# Antibody variants against a GNAT family N-acetyltransferase

The target was a GNAT family N-acetyltransferase from Prevotellaceae.

Target sequence: MHEPIIFEATEANIEYLESINMLLPQLSQSAQPMTIEALNAIITSPDTHLLLLEADGKIVGMCTLAVYYAPTGSKAWIEDVVVDNSMRGKKLGRLLIEHAIEAARKYSPCTLMLTSRPARVAANALYQSVGFEPKTTNVYRLKV

Starting antibody Fv, numbered sequentially along each chain: VH: QVQLQESGPGLVKPSETLSLTCTVSGFSVALYDGHWVRQAPGKGLEWLGVILVGGQTLYNTPFTSRLTISVDTSKNQFSLKLSSVTAADTAVYYCARLDSNAFGHWGQGTLVTVSS VL: EIVLTQSPDFQSVTPKEKVTITCRASQSVGRELHWYQQKPDQSPKLLIKHASHLMSGIPSRFSGSGSGTDFTLTINSLEAEDAATYYCQQGKRKPLTFGQGTKLEIK

In silico complex, binder last:
């Protein structure tokens, strides 16, 4: 395997769209396919960074870094972390998260957060190994 | 196999409009952004602008008032028009496509000379 | 606008020698720095993407390094066919910009 590349998507195209749509069901079984218009909206949003993982000429992973500002300071979240099932066990998830952390440093000082289901044992171990601390708090969801 | 090729008049008079077409094969112009880059003789490369999937355009600042990039999906082409040209617009014009944020595919280039 | 400054502008080089070309960005581009080779009357050819990823078909004597604002293209043992002009380009944000170029000639 050639050295993998992580880059921020700066344009929308069918290759990215198809790869994202192959990855989304692995993140959530109920995920709806992304459209090219929705991808363009992500690409053109300031302070939103879609990171893509390329290995052997194919997009095999992604995550999104989103930054927003509040009176309590700059805040950042990593969303939608996924590496293709066929590429797991090759430390590509760690590389992707480390790249997202580095991208967040541009916004320093800021608090960088993510959520992960308790059942995702390997992912939770990874996040702690790169310096994330578990936080005891409630996360509330309301669909609007 | 991805290919791009520029075509259009090689000579344009000052104050007129430079018009070029990029004909594409191996991919659809409806599904990738189309870029234009130029190079004045003996000079470096200059990014002119892009037509995004969906039809929006972004132009490099010096060209915002003179540049129009458009797409014709039925012909698998995208095009450049640069109005009010002067001798400073004499250049080789390239169409190009990004792969992973880098220009992996270029047309052969076409020289356009602006001269009386 | 992100300005890229290459050094040197021109270099005359003996075959088999090591060549180093630098590119400095006016603000950080992360690793979104790409290198192109252009021979006379030809289109630019992508050599290296993302600072250090060598493109398929490019000889292993070429390598790239750097991140942030300082980048280097290295040709470890120059061949005659490497006589060309080399450009760096940032892909971090639009407008996309290129360095002014470095022309290499063979002594």

All structures and binding outcomes described here were computed, not measured.

## Light p.Glu32Val

The mutation p.Glu32Val in the light chain greatly weakened predicted binding. Light Glu32, in CDR-L1, had only grazed target Phe7 and Glu8, yet with valine the antibody could not be placed reliably on the target. Such faint contacts did not explain so large a loss. The starting design remained the template, the best design so far and the basis for the next variant.

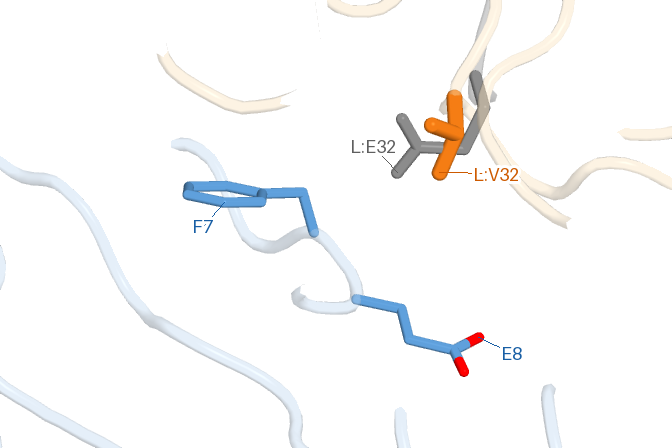
Light p.Glu32Val near target Phe7 and Glu8, with the old side chain in gray, the new one in orange and target residues in blue. Dashes in these pictures mark polar contacts in a single prediction; the description keeps to bonds found in a majority of the models.

## Light p.Met55Leu

What light p.Met55Leu did to predicted binding was leave it about as it was. Neither methionine nor leucine made a lasting contact with the target from this CDR-L2 position, so the exchange of hydrophobic side chains probably mattered little to the interface. The template kept methionine.

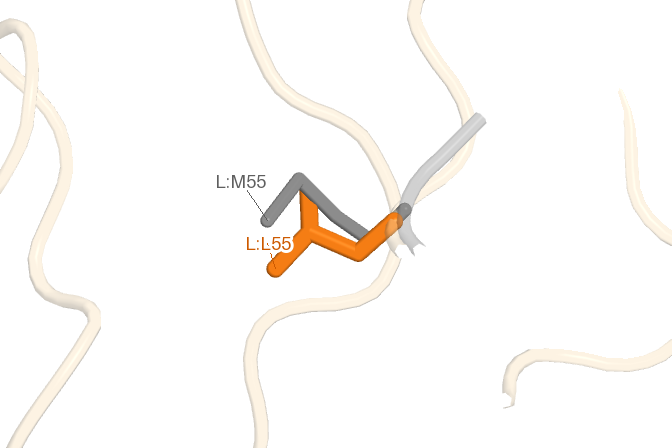
Light p.Met55Leu, with no target residue close enough to be drawn.

## Heavy p.Asn101His

When the binder carried heavy p.Asn101His, its predicted affinity fell sharply. Heavy Asn101, in CDR-H3, had rested against target Phe7 and Thr10 and formed hydrogen bonds to Thr10 and the backbone of Glu8. Histidine gave no dependable model of the complex and was not kept. It can form hydrogen bonds too, but its ring may not have reproduced the geometry of the small amide.

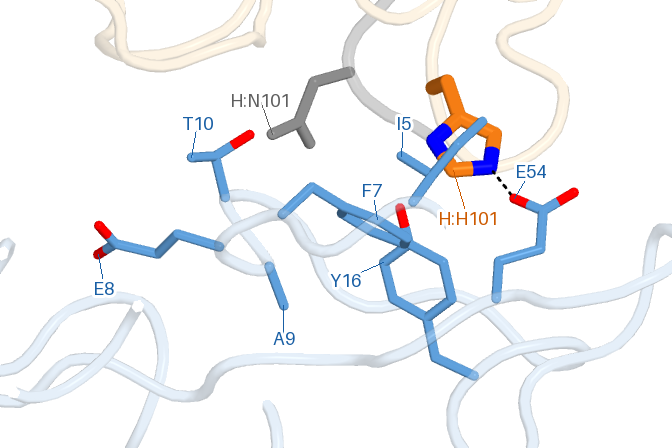
Heavy p.Asn101His among target residues including Phe7, Glu8 and Thr10.

## Heavy p.Val53Gly

The heavy chain received p.Val53Gly, and the outcome was a steep decline in predicted binding. Heavy Val53, in CDR-H2, had leaned on target Ile36 and made a backbone hydrogen bond to target Asn40. With glycine, the binding orientation became uncertain. Glycine frees the backbone as well as removing the side chain, so a loosened loop was a plausible cause. Valine stayed.

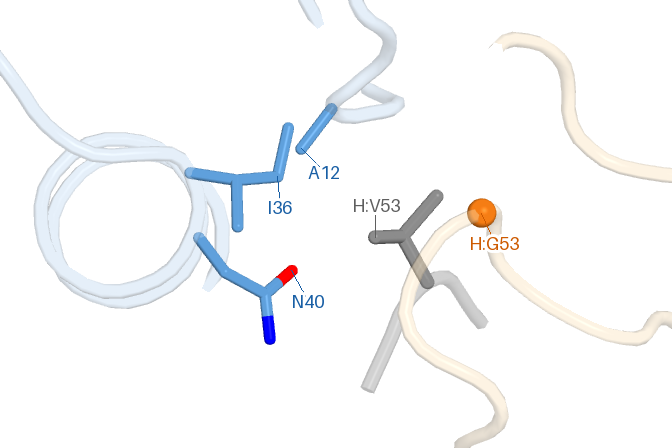
Heavy p.Val53Gly with target Ala12, Ile36 and Asn40.

## Heavy p.Asn101Ile

Introducing p.Asn101Ile into the heavy chain severely weakened modelled binding. No trustworthy bound arrangement emerged, and the template was unchanged. Isoleucine is fairly close to asparagine in size, but its branched hydrocarbon side chain cannot form hydrogen bonds. It presumably had nothing to replace the polar links to target Thr10 and the Glu8 backbone.

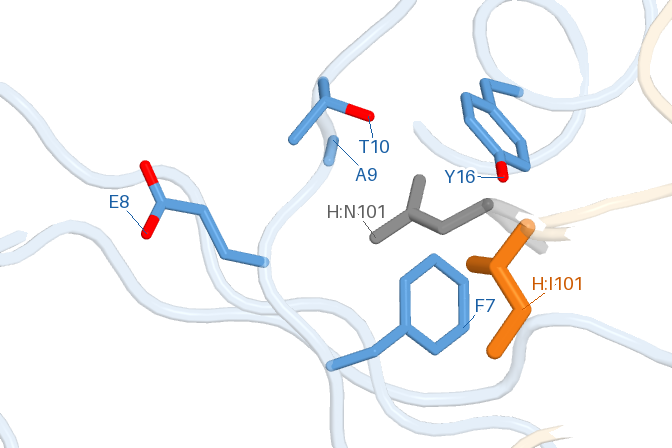
Heavy p.Asn101Ile with target Phe7, Glu8, Ala9, Thr10 and Tyr16.

## Heavy p.Leu31Ser

The effect of heavy p.Leu31Ser on predicted binding was to weaken it greatly. Heavy Leu31, in CDR-H1, had held target Ile14 through both packing and a hydrogen bond between the two backbones. The serine variant had no well-defined position on the target and was set aside. Because serine retains the same backbone groups, the likelier loss was the hydrophobic contact between leucine and isoleucine.

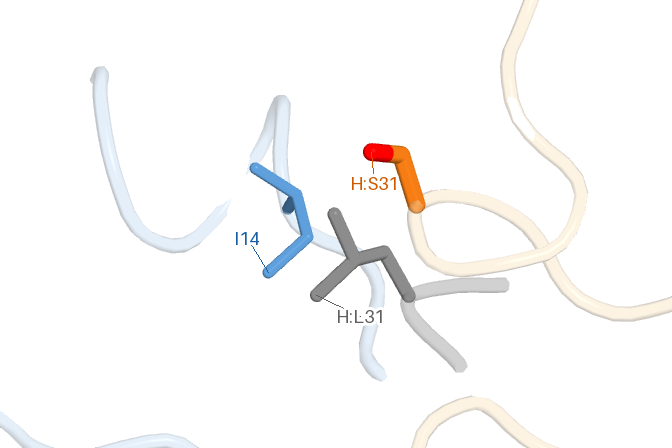
Heavy p.Leu31Ser beside target Ile14.

## Heavy p.Ser100Arg

With heavy p.Ser100Arg in the binder, predicted affinity rose sharply. Heavy Ser100, in CDR-H3, had touched target Phe7 and hydrogen-bonded to target Glu54. Arginine lay against target Phe7, Glu54 and Ile59 and formed salt bridges with both Glu15 and Glu54. It also made a backbone hydrogen bond to target Tyr16 and a hydrogen bond to the backbone of target Gly57. Elsewhere, heavy His35 gained packing against target Glu11.

Arginine appeared to suit this site along its whole length, with a hydrocarbon stem for the nonpolar residues and a positive tip for the two carboxylates. This variant became the template.

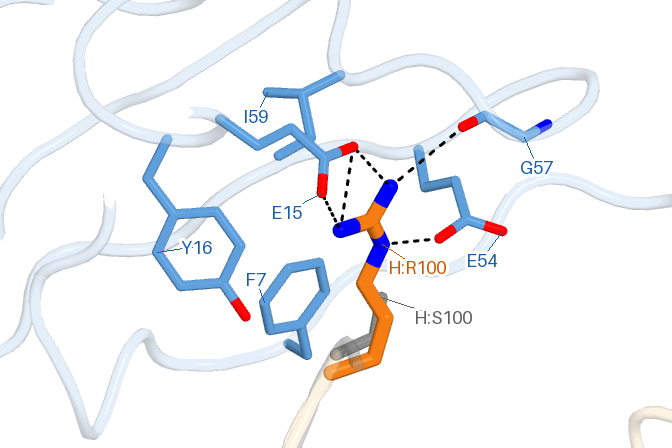
Heavy p.Ser100Arg with target Phe7, Glu15, Tyr16, Glu54, Gly57 and Ile59.

## Heavy p.Arg100Asn

The mutation heavy p.Arg100Asn was made, and the result was a large decline in computed binding. The complex could no longer be modelled with confidence. Asparagine is polar but short and neutral, so it probably lacked both the reach and the charge that had let arginine bridge target Glu15 and Glu54. Arginine was retained.

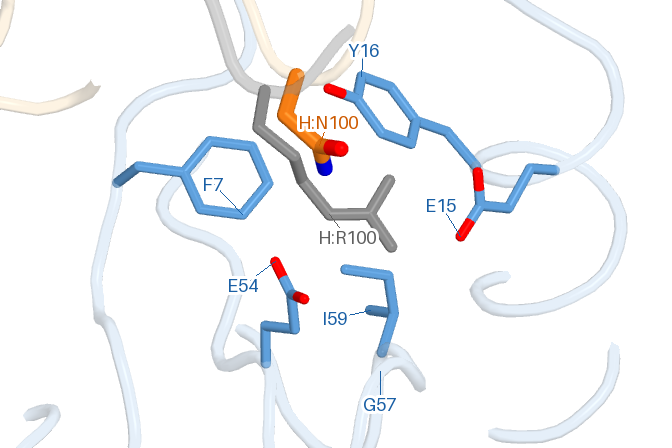
Heavy p.Arg100Asn among target residues including Phe7, Glu15 and Glu54.

## Light p.Glu32Asp

In the light chain, p.Glu32Asp strengthened predicted binding. Where glutamate had brushed target Phe7 and Glu8, the shorter aspartate made no persistent target contact, while heavy Arg100 gained packing against target Tyr16. Aspartate may have drawn a negative charge back from target Glu8 while preserving a polar character that valine lacked, though the contacts did not establish this. The mutation joined heavy Arg100 in the template.

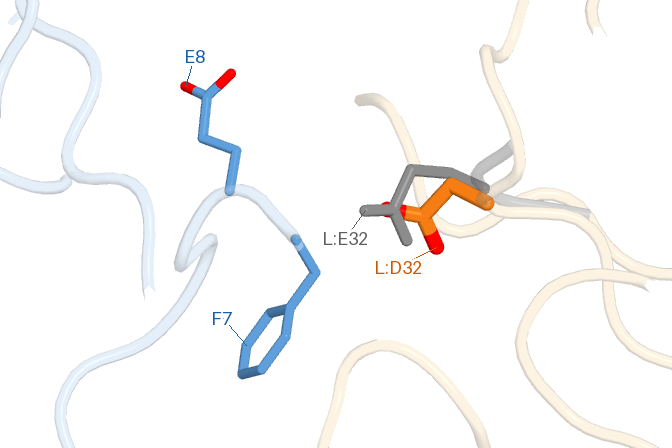
Light p.Glu32Asp with target Phe7 and Glu8.

## Heavy p.Asn101Met

What heavy p.Asn101Met did to modelled binding was weaken it drastically. In the template, heavy Asn101 still touched target Thr10 and hydrogen-bonded to it and to the Glu8 backbone. Methionine yielded no convincing complex and was dropped. It is more flexible than isoleucine but also nonpolar, which suggested that an adaptable shape could not make up for the missing hydrogen bonds.

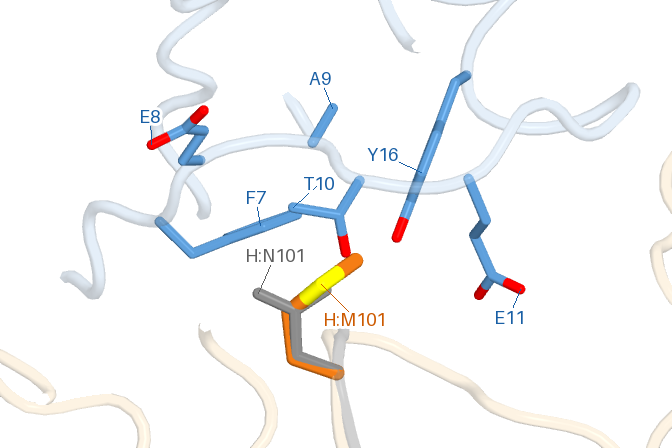
Heavy p.Asn101Met with target Phe7 through Glu11 and Tyr16.

## Heavy p.Val53Pro

When the binder carried heavy p.Val53Pro, its predicted affinity held roughly steady. Proline gave up valine's packing against target Ile36 and its hydrogen bond to Asn40, and only skimmed target Ala12, Asn13 and Asn40. Heavy Leu52 and light Lys94 gained packing against target Glu11, the lysine adding a salt bridge. Meanwhile, heavy His35 lost its packing against Glu11, as did heavy Asn101 against target Thr10.

These shifts may have cancelled out. Unlike glycine, proline restricts the backbone, so loop shape possibly mattered more here than the Ile36 contact. The template kept valine.

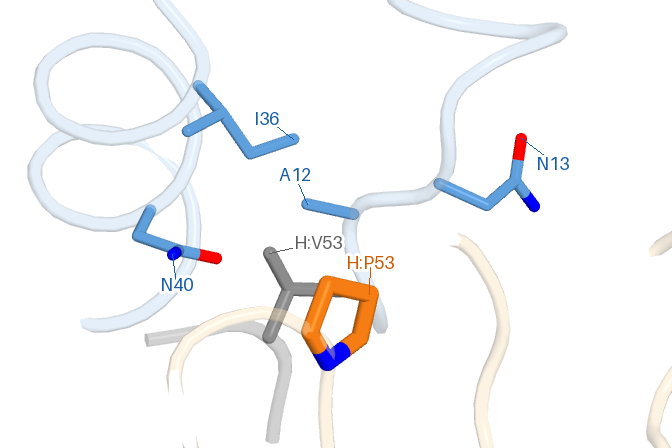
Heavy p.Val53Pro with target Ala12, Asn13, Ile36 and Asn40.

## Heavy p.Asn101Gln

The heavy chain was given p.Asn101Gln, and predicted binding declined steeply. Glutamine preserved the hydrogen bond to the target Glu8 backbone and lay against target Phe7, but lost both the hydrogen bond and the packing with target Thr10. One extra methylene apparently left the same amide unable to serve both partners. Asparagine remained in place.

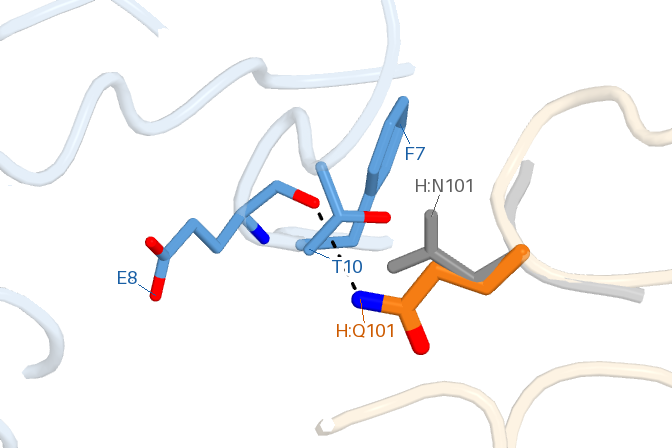
Heavy p.Asn101Gln with target Phe7, Glu8 and Thr10.

## Heavy p.Asp99Trp

Placing p.Asp99Trp in the heavy chain weakened predicted binding. Heavy Asp99, in CDR-H3, had sat close to the like charge of target Glu15. Tryptophan removed that pairing but made only glancing contact with Glu15, and heavy Arg100 lost its packing against target Tyr16. The bulky ring may have disturbed the loop enough to outweigh any relief of repulsion. It was not carried forward.

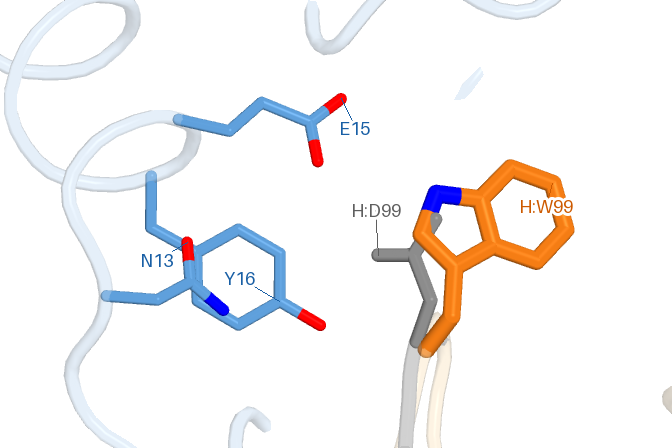
Heavy p.Asp99Trp with target Asn13, Glu15 and Tyr16.

## Heavy p.Arg100Phe

The effect of heavy p.Arg100Phe was to weaken computed binding severely. The prediction did not settle on a reliable binding mode. Phenylalanine might in principle pack against target Phe7, Tyr16 or Ile59, but it cannot form salt bridges with Glu15 and Glu54 or donate a side-chain hydrogen bond to the Gly57 backbone. Bulk alone seemed insufficient, and arginine stayed.

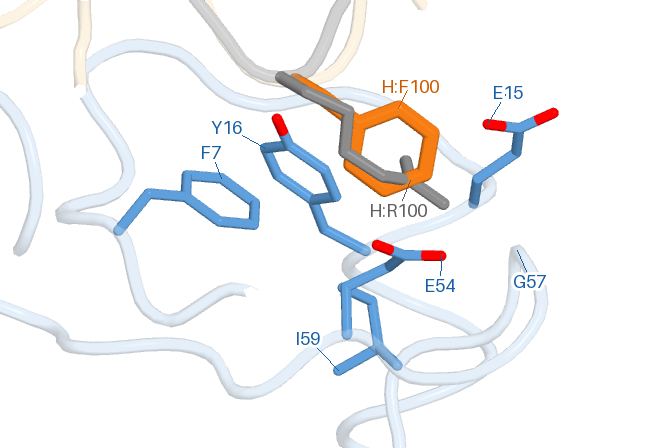
Heavy p.Arg100Phe among target residues including Glu15, Tyr16, Glu54 and Ile59.

## Light p.Lys94His

With light p.Lys94His, the binder's expected affinity stayed about level. Light Lys94, in CDR-L3, had hydrogen-bonded to the backbone of target Thr10. Histidine instead nestled against target Thr10 and Glu11 and hydrogen-bonded to Glu11. Heavy Leu52 gained contact with Glu11 and heavy Asp99 a hydrogen bond to target Asn13, but packing was lost between heavy Arg100 and target Tyr16 and between heavy Asn101 and Thr10. The trade appeared even, and lysine was retained.

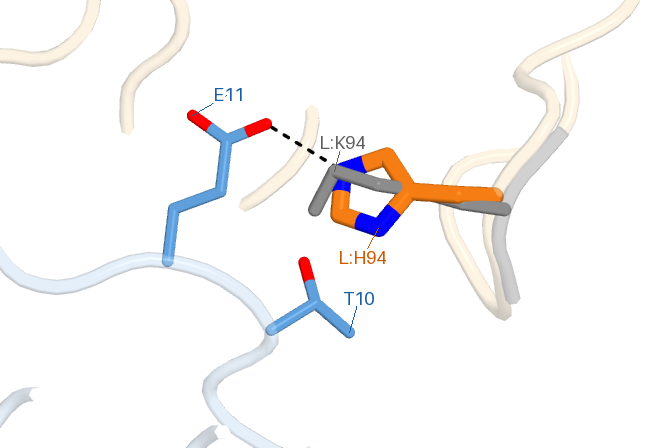
Light p.Lys94His with target Thr10 and Glu11.

## Heavy p.Asp33Ala

The mutation heavy p.Asp33Ala was introduced, and the outcome for predicted binding was an improvement. Heavy Asp33, in CDR-H1, had pressed against target Glu11, bringing two negative charges together. Alanine kept the contact without the charge. Light Lys94 gained a salt bridge with Glu11, although heavy His35 lost its packing there. Removing the carboxylate probably made this part of the antibody more hospitable to the target's glutamate. This variant became the template.

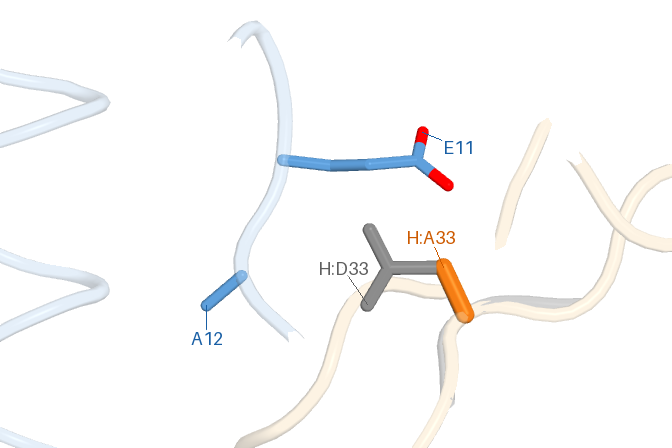
Heavy p.Asp33Ala with target Glu11 and Ala12.

## Light p.Leu54Val

In the light chain, p.Leu54Val left predicted binding essentially as it was. Light Leu54, in CDR-L2, had made no consistent target contact, and valine only just reached target His2. The position seemed too peripheral for this conservative mutation to matter, and leucine was kept.

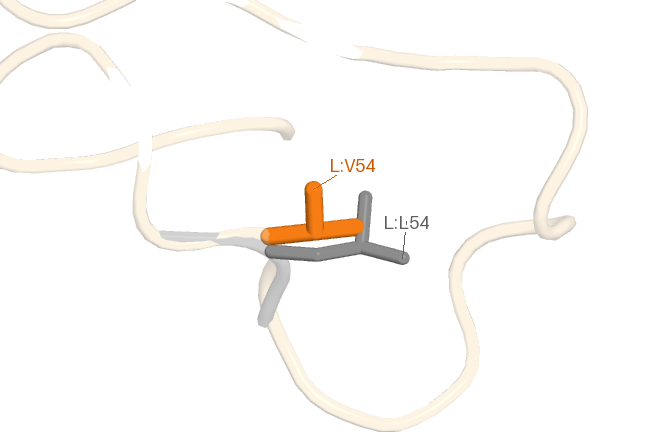
Light p.Leu54Val, with no target residue near enough to be shown.

## The final design

The best design combined heavy p.Asp33Ala/p.Ser100Arg with light p.Glu32Asp. Its predicted binding was far better than that of the starting design, and its interface was modelled with confidence.

Final sequence: VH: QVQLQESGPGLVKPSETLSLTCTVSGFSVALYAGHWVRQAPGKGLEWLGVILVGGQTLYNTPFTSRLTISVDTSKNQFSLKLSSVTAADTAVYYCARLDRNAFGHWGQGTLVTVSS VL: EIVLTQSPDFQSVTPKEKVTITCRASQSVGRDLHWYQQKPDQSPKLLIKHASHLMSGIPSRFSGSGSGTDFTLTINSLEAEDAATYYCQQGKRKPLTFGQGTKLEIK

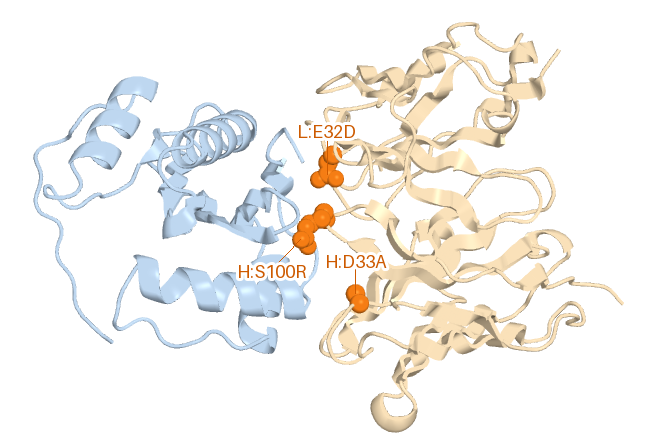
The whole final complex, with the target in pale blue, the binder in pale orange and the side chains that differ from the start as orange spheres.

## What this target wants from a binder

The predictions favored a binder that complemented the target's acidic residues. The largest gain came from a long, positive side chain at heavy position 100, where arginine paired with target Glu15 and Glu54 while lying against Phe7 and Ile59. Around target Glu11, they favored a small neutral residue at heavy position 33, accompanied by a hydrogen bond from heavy His35 and a salt bridge from light Lys94.

They also favored asparagine at heavy position 101, whose short amide fitted target Thr10 and the Glu8 backbone, and hydrophobic leucine at heavy position 31 against target Ile14. Heavy position 53 accepted valine or proline. Light position 32 did best with aspartate, for reasons the contacts left unclear. Light Lys49, His50 and His53 covered target Ile5, with the lysine also pairing with target Glu54, but these positions were not varied.

The predictions argued against every replacement tried for heavy Asn101, even glutamine, and against the neutral residues tried at heavy position 100. They also disfavored serine at heavy 31, aspartate at heavy 33, glycine at heavy 53 and valine at light 32. Removing a like-charge pairing was not enough in itself: modelled binding improved with a small alanine at heavy 33 but declined with a bulky tryptophan at heavy 99.